Researcher: The starting design is a 79-residue minibinder against a sulfurtransferase from Actinomycetota.

Target sequence: MNAEISTAELREVLAQGARLIDVREADEYAEAHISGAELMPLSTLPTSIASVGAGPVYVICKSGGRSAMACELMASEGIEATNVSGGMMSWLHEGFEAEFEQ

Starting binder: MSRREQLEELARVLEAALPALIQESPELRRYARRFLRLFRRYGVSIDELEEYIARRKGGAYGRFMRGLMRYIIREFGNQ

Predicted structure:
């Protein structure tokens, strides 16, 4: 079972310098993303996972599905990863700050 | 049906589930349920299917697909 936190909890840990990985596609990220999130599309993980290291990392996508799959893969590789429940949809619904494309 | 044919069918269903997950397609549930039904029926282990995929597409891809299998089992395996 992979660890999971809410977007409110994510906001707290990010204020403390936590590392966040966004596994959405590049166009989704460009449209709106959390400042400082590392873009690492799920589709690229077979090769890009090598850049993650041991963690800890937090993983976000749009609604939680893609990030849950990413966390399963990371766990199998020995990477400490925590899924962000509700994803960017929850983050934006709560009104938390995001970078938006004009 | 031979073991090789069983593994090939499972791999094809898994390959179809991946883009459905990436695109957040409603088809994901259908592919995932078909995968689990066949996976259980054939008695294939995660390790066996991963090795089959790795032999054909490489170790990194095999491990990636193991992650997808674990995700499907966790999210759709309690019906």

How does it sit?

Modeller: The binder's Leu21 and Ile22 in helix 1, with Glu24 in the following loop, cover a patch that includes target Leu42, Ser43, Lys62 and Arg66. Helix 4 sets Phe64, Leu68 and Tyr71 around target Met69, and its arginines pair with target Glu72 and Glu77. All the structures and outcomes here are computed, with no experiment behind them.

Researcher: The first candidate changes leucine 21 to tyrosine. The leucine rests against target Leu42, Arg66 and Met69. Is this a poorer binder than the starting baseline?

Modeller: Yes, it is predicted to be far poorer, and no reliable bound arrangement emerges. The larger ring probably fits badly where leucine sits. Leucine stays.

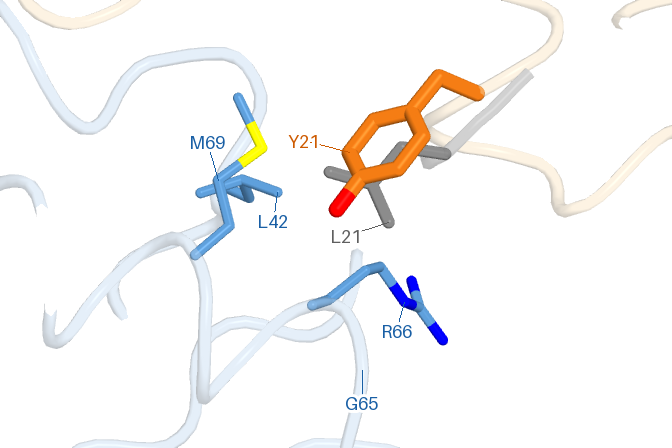
Leucine 21 to tyrosine, with the old side chain gray, the new one orange, and target Leu42, Gly65, Arg66 and Met69 blue. These views use one predicted model apiece and draw its polar contacts as dashes; some don't hold up in repeat predictions, and the text doesn't count them.

Researcher: How is binding affected by arginine 56 to lysine, at a helix 3 position with no lasting target contact?

Modeller: In the prediction it isn't, really. Lysine makes no lasting contact either and keeps the charge, which likely explains the result. The baseline keeps arginine.

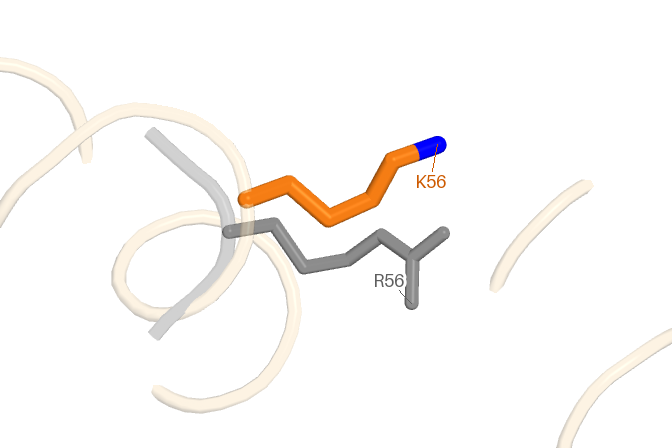
Arginine 56 to lysine, with no target residue close enough to draw.

Researcher: Binder Gly67, in helix 4, only grazes target Met69, Glu72 and Leu73. Explain briefly how glycine 67 to alanine changes binding.

Modeller: It boosts predicted binding and joins the baseline. Alanine settles against target Glu72 and Leu73. Binder Arg74 gains packing against that glutamate, while binder Phe64 loses target Leu45. The methyl probably fills a small gap, and alanine also favors a helix more than glycine does.

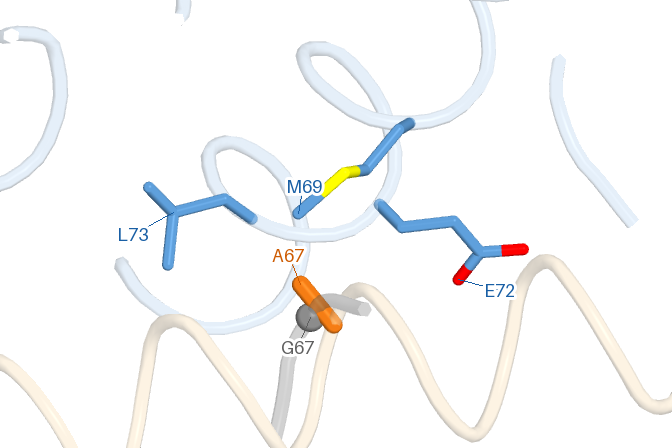
Glycine 67 to alanine, beside target Met69, Glu72 and Leu73.

Researcher: With that alanine against target Glu72 and Leu73, does alanine 67 to isoleucine disrupt association?

Modeller: Yes, modelled association weakens, so alanine stays. Isoleucine reaches target Met69 too, and binder Tyr61 meets target Pro46. However, binder Leu21 and Glu24 lose packing against target Arg66, and Glu24 against target Lys62. The extra bulk may tilt the binder away from that patch.

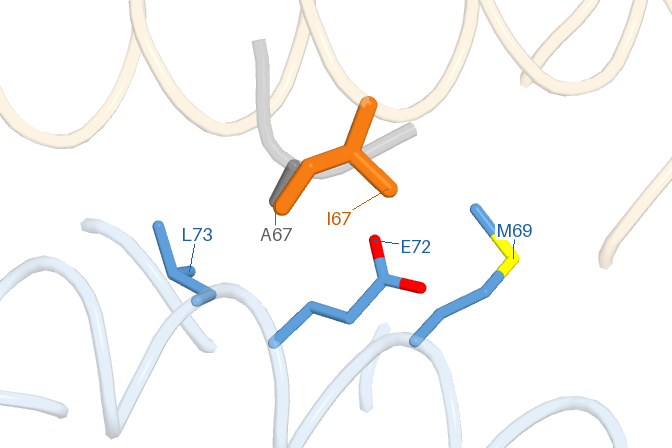
Alanine 67 to isoleucine, beside target Met69, Glu72 and Leu73.

Researcher: Binder Arg63, in helix 4, forms a salt bridge with target Glu77. Should arginine 63 to tyrosine go into the affinity-maturation round?

Modeller: No, it is expected to undermine binding severely, and the binder's placement becomes uncertain. Tyrosine has no positive charge to offer the glutamate, and its rigid ring may also fit poorly.

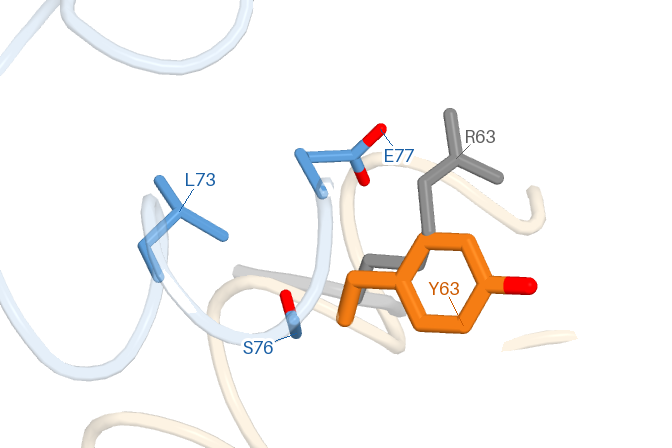
Arginine 63 to tyrosine, near target Leu73, Ser76 and Glu77.

Researcher: Binder Leu21 now touches target Arg66 and Met69. Does leucine 21 to tryptophan make a poorer binder than the baseline?

Modeller: Yes, a much poorer one by prediction, with no dependable docking. As with tyrosine, I infer that a large ring is hard to accommodate here.

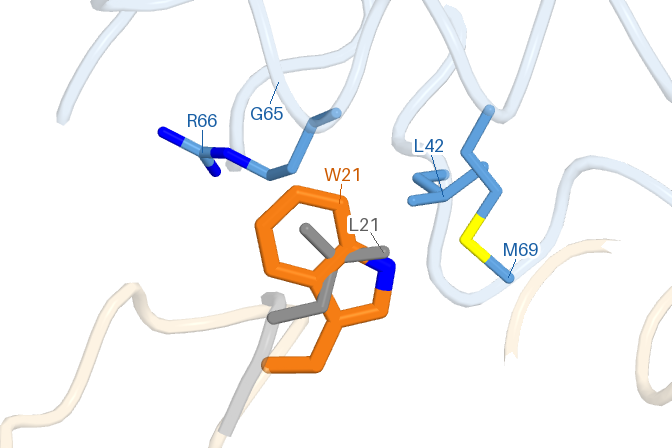
Leucine 21 to tryptophan, near target Leu42, Gly65, Arg66 and Met69.

Researcher: How is binding affected by leucine 21 to tyrosine together with tyrosine 71 to glutamine? The leucine touches target Arg66 and Met69, and Tyr71 in helix 4 covers target Gly65, Ala68 and Met69.

Modeller: Very negatively, as computed, so neither is kept. Tyr21 meets target Leu42, Arg66 and Met69 and hydrogen-bonds to the target's Gly65 backbone. Gln71 touches target Met69 and hydrogen-bonds to target Glu72, but binder Ala67 and Arg74 lose their packing. The new bonds apparently cannot make up for a looser helix 4.

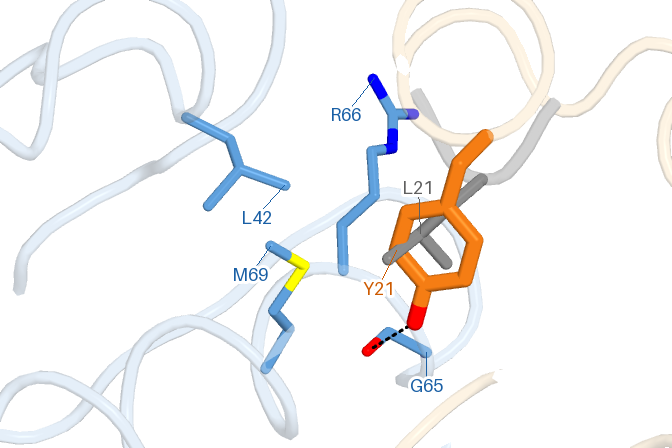
Leucine 21 to tyrosine in the paired candidate, near target Leu42, Gly65, Arg66 and Met69.

Researcher: Binder Ile22, in helix 1, lies against target Glu25 and Ser43, and its backbone hydrogen-bonds to target Arg66. What does isoleucine 22 to tryptophan do?

Modeller: It sharply erodes predicted binding, leaving no trustworthy picture of the complex. The indole may be too large to lie against those target loops. Isoleucine stays.

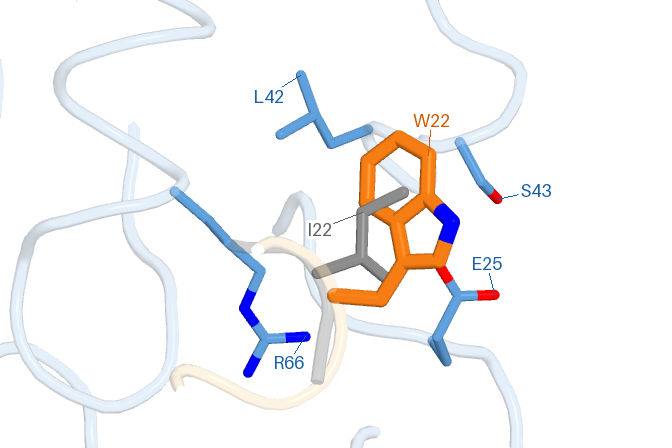
Isoleucine 22 to tryptophan, with target Glu25, Leu42, Ser43 and Arg66.

Researcher: Binder Arg70, in helix 4, makes a salt bridge to target Glu72. Does arginine 70 to isoleucine disrupt association?

Modeller: No, predicted association is promoted, and this becomes the baseline. Isoleucine lies against target Glu72, while binder Arg74 loses its packing there. Arg74 can still supply a positive charge, so covering the glutamate's carbon stem may be worth more than a second arginine.

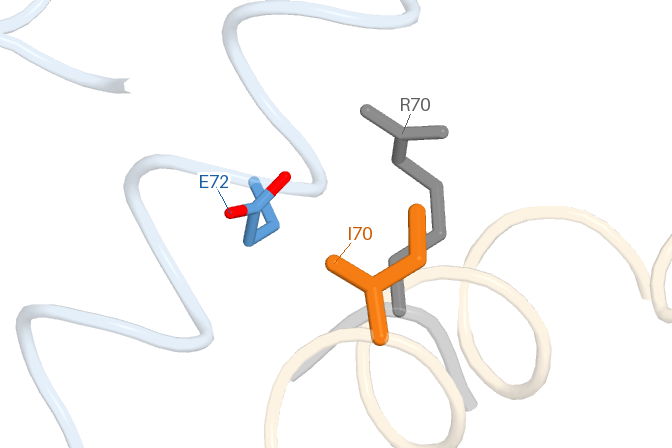
Arginine 70 to isoleucine, beside target Glu72.

Researcher: The binder's loop residue Glu24 touches target Lys62 and Arg66, forming a salt bridge with the latter. Should glutamate 24 to glutamine go forward for affinity maturation?

Modeller: No, it seems to undermine modelled binding. Glutamine still touches both and adds a hydrogen bond to target Glu28, but the salt bridge disappears. This basic patch probably prefers a negative charge.

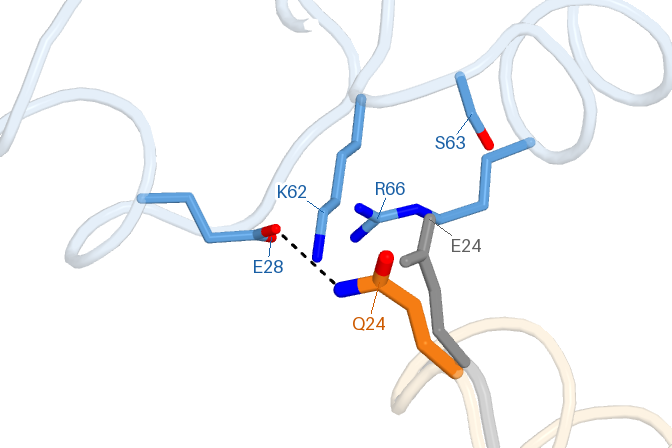
Glutamate 24 to glutamine, with target Glu28, Lys62, Ser63 and Arg66.

Researcher: Tyrosine 71 to asparagine replaces the ring over target Gly65, Ala68 and Met69. Is that candidate a poorer binder than the baseline?

Modeller: Yes, it is predicted to be poorer. Asparagine keeps only the contact with target Met69. Glycine and alanine leave a shallow surface on the target helix, which a broad ring likely covers better than a small amide. Tyrosine stays.

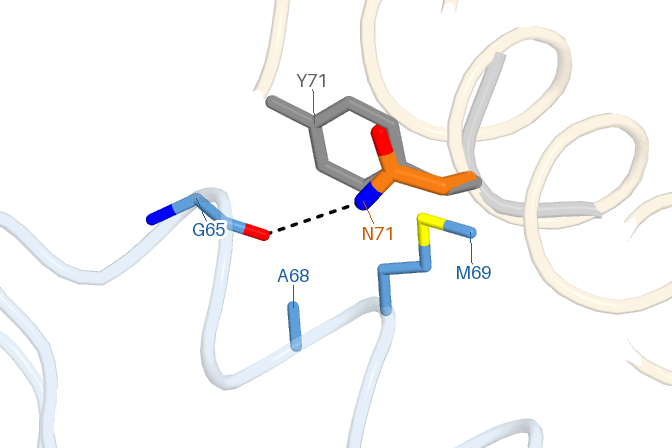
Tyrosine 71 to asparagine, beside target Gly65, Ala68 and Met69.

Researcher: How is binding affected by glutamate 27 to aspartate plus phenylalanine 64 to tyrosine? Glu27, in helix 2, has no persistent target contact, while Phe64, in helix 4, touches target Leu42, Pro46, Met69 and Leu73.

Modeller: Positively, in the prediction, and both enter the baseline. Tyr64 stays against target Pro46 and Met69 and hydrogen-bonds to the backbone of target Leu42 and Ser43. Asp27 has no persistent contact. Anchoring by the new hydroxyl is a plausible reason, but neither replacement appears alone, so the credit cannot be assigned.

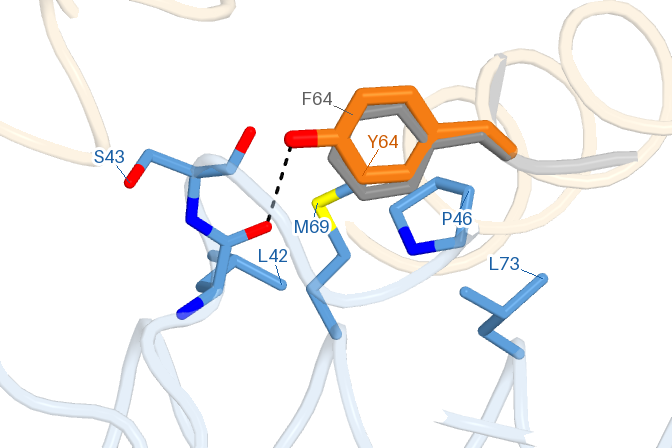
Phenylalanine 64 to tyrosine, with target Leu42, Ser43, Pro46, Met69 and Leu73.

Researcher: Binder Ala67 now nestles against target Met69, Glu72 and Leu73. Briefly, how does alanine 67 to tyrosine change binding?

Modeller: It greatly erodes computed binding, and the binder finds no convincing position. A space that suits a methyl is presumably too tight for a ring. Alanine stays.

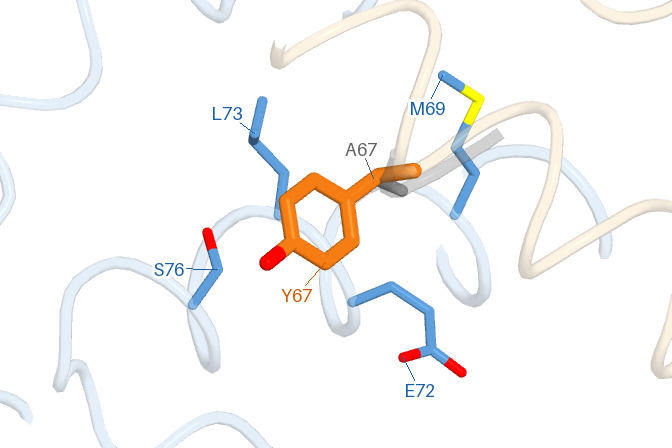
Alanine 67 to tyrosine, near target Met69, Glu72, Leu73 and Ser76.

Researcher: Binder Glu24 now forms salt bridges with target Lys62 and Arg66, and binder Arg63 both lies against and pairs with target Glu77. Does glutamate 24 to tryptophan with arginine 63 to lysine disrupt association?

Modeller: Yes, modelled association is badly disrupted, and neither is kept. Trp24 only brushes target Lys62 and Ser63, while Lys63 preserves the bridge to target Glu77. I suspect the lost acid, though the lysine may contribute.

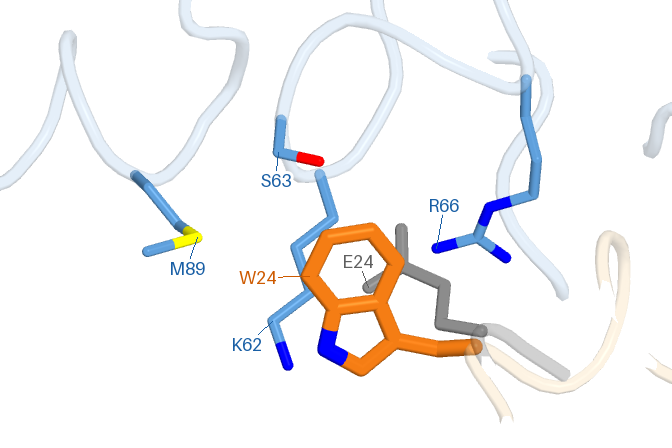
Glutamate 24 to tryptophan, with target Lys62, Ser63, Arg66 and Met89.

Researcher: Should arginine 63 to tyrosine with alanine 67 to leucine go into affinity maturation? The arginine pairs with target Glu77, and the alanine meets target Met69, Glu72 and Leu73.

Modeller: No, the pair is expected to undermine binding heavily, and no clear binding mode emerges. Tyr63 already fares badly alone, and leucine may add crowding, though its share is unknown.

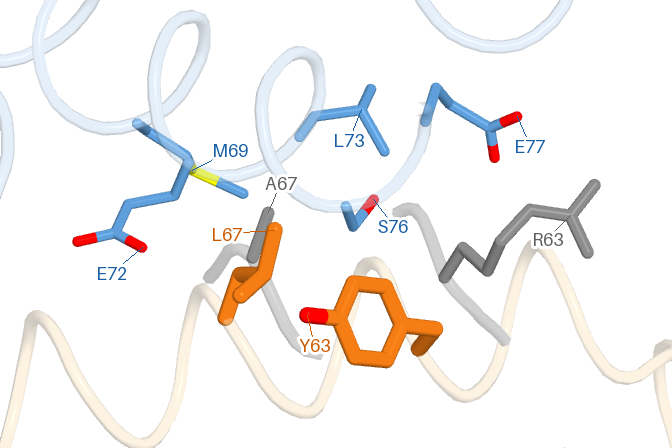
Arginine 63 to tyrosine and alanine 67 to leucine, near target Met69, Glu72, Leu73, Ser76 and Glu77.

Researcher: Binder Tyr64 bonds to the target backbone and touches target Pro46 and Met69, while binder Ala67 sits as before. Does tyrosine 64 to methionine with alanine 67 to leucine give a poorer binder?

Modeller: Yes, far poorer as modelled, so the baseline stands. Met64 touches target Leu42, Pro46 and Leu73 without the hydrogen bonds, and Leu67 keeps alanine's partners. Binder Ala60 and Tyr61 reach target Pro46, but binder Leu18 and Leu21 leave target Met69, and Leu21 also leaves target Arg66. Together the replacements seem to shift helix 1 out of place.

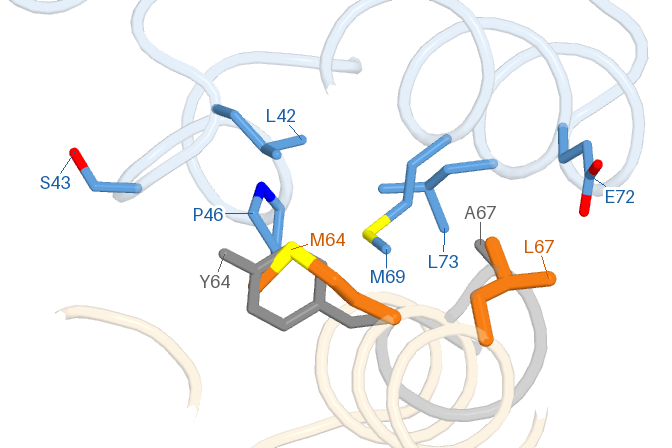
Tyrosine 64 to methionine and alanine 67 to leucine, with target Leu42, Ser43, Pro46, Met69, Glu72 and Leu73.

Researcher: Binder Leu18, in helix 1, touches target Met69. How is binding affected by leucine 18 to valine?

Modeller: Very negatively, by prediction. Valine holds no consistent target contact, although binder Leu21 picks up target Leu42. Valine is probably too short to reach the methionine, and it is less suited to a helix. Leucine stays.

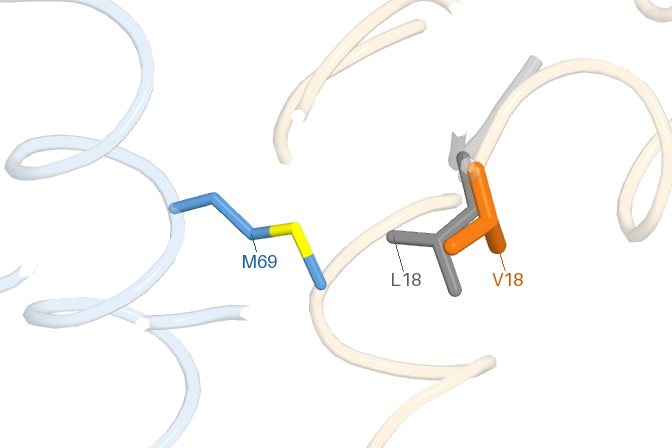
Leucine 18 to valine, near target Met69.

Researcher: Which design comes out best overall?

Modeller: The one carrying glycine 67 to alanine, arginine 70 to isoleucine, glutamate 27 to aspartate and phenylalanine 64 to tyrosine. It is predicted to bind far better than the start, with a confidently modelled interface.

Final binder: MSRREQLEELARVLEAALPALIQESPDLRRYARRFLRLFRRYGVSIDELEEYIARRKGGAYGRYMRALMIYIIREFGNQ

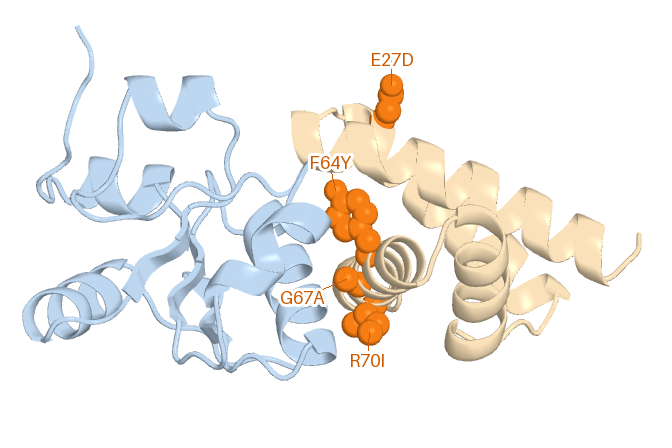
The whole final complex, with the target pale blue, the binder pale orange, and side chains that differ from the start as orange spheres.

Researcher: What does this target want from a binder?

Modeller: The predictions favor a close hydrophobic fit around target Met69, supplied by binder Leu18, Leu21, Tyr64, Ala67, Leu68 and Tyr71, with Ile22 against the neighboring target loops. Position 67 does best with a methyl and position 71 with a broad ring. Tyrosine at 64 adds hydrogen bonds to the target backbone, though its gain is seen only alongside Asp27.

Around that core, they favor complementary charges: binder Glu24 for target Lys62 and Arg66, binder Arg63 for target Glu77, and binder Arg74 for target Glu72. At binder position 70, nonpolar isoleucine does better than another arginine.

They argue against large rings at binder positions 21 and 22, bulk at 67, shortening Leu18 to valine, an amide at 71, tyrosine at 63, and giving up the negative charge at 24.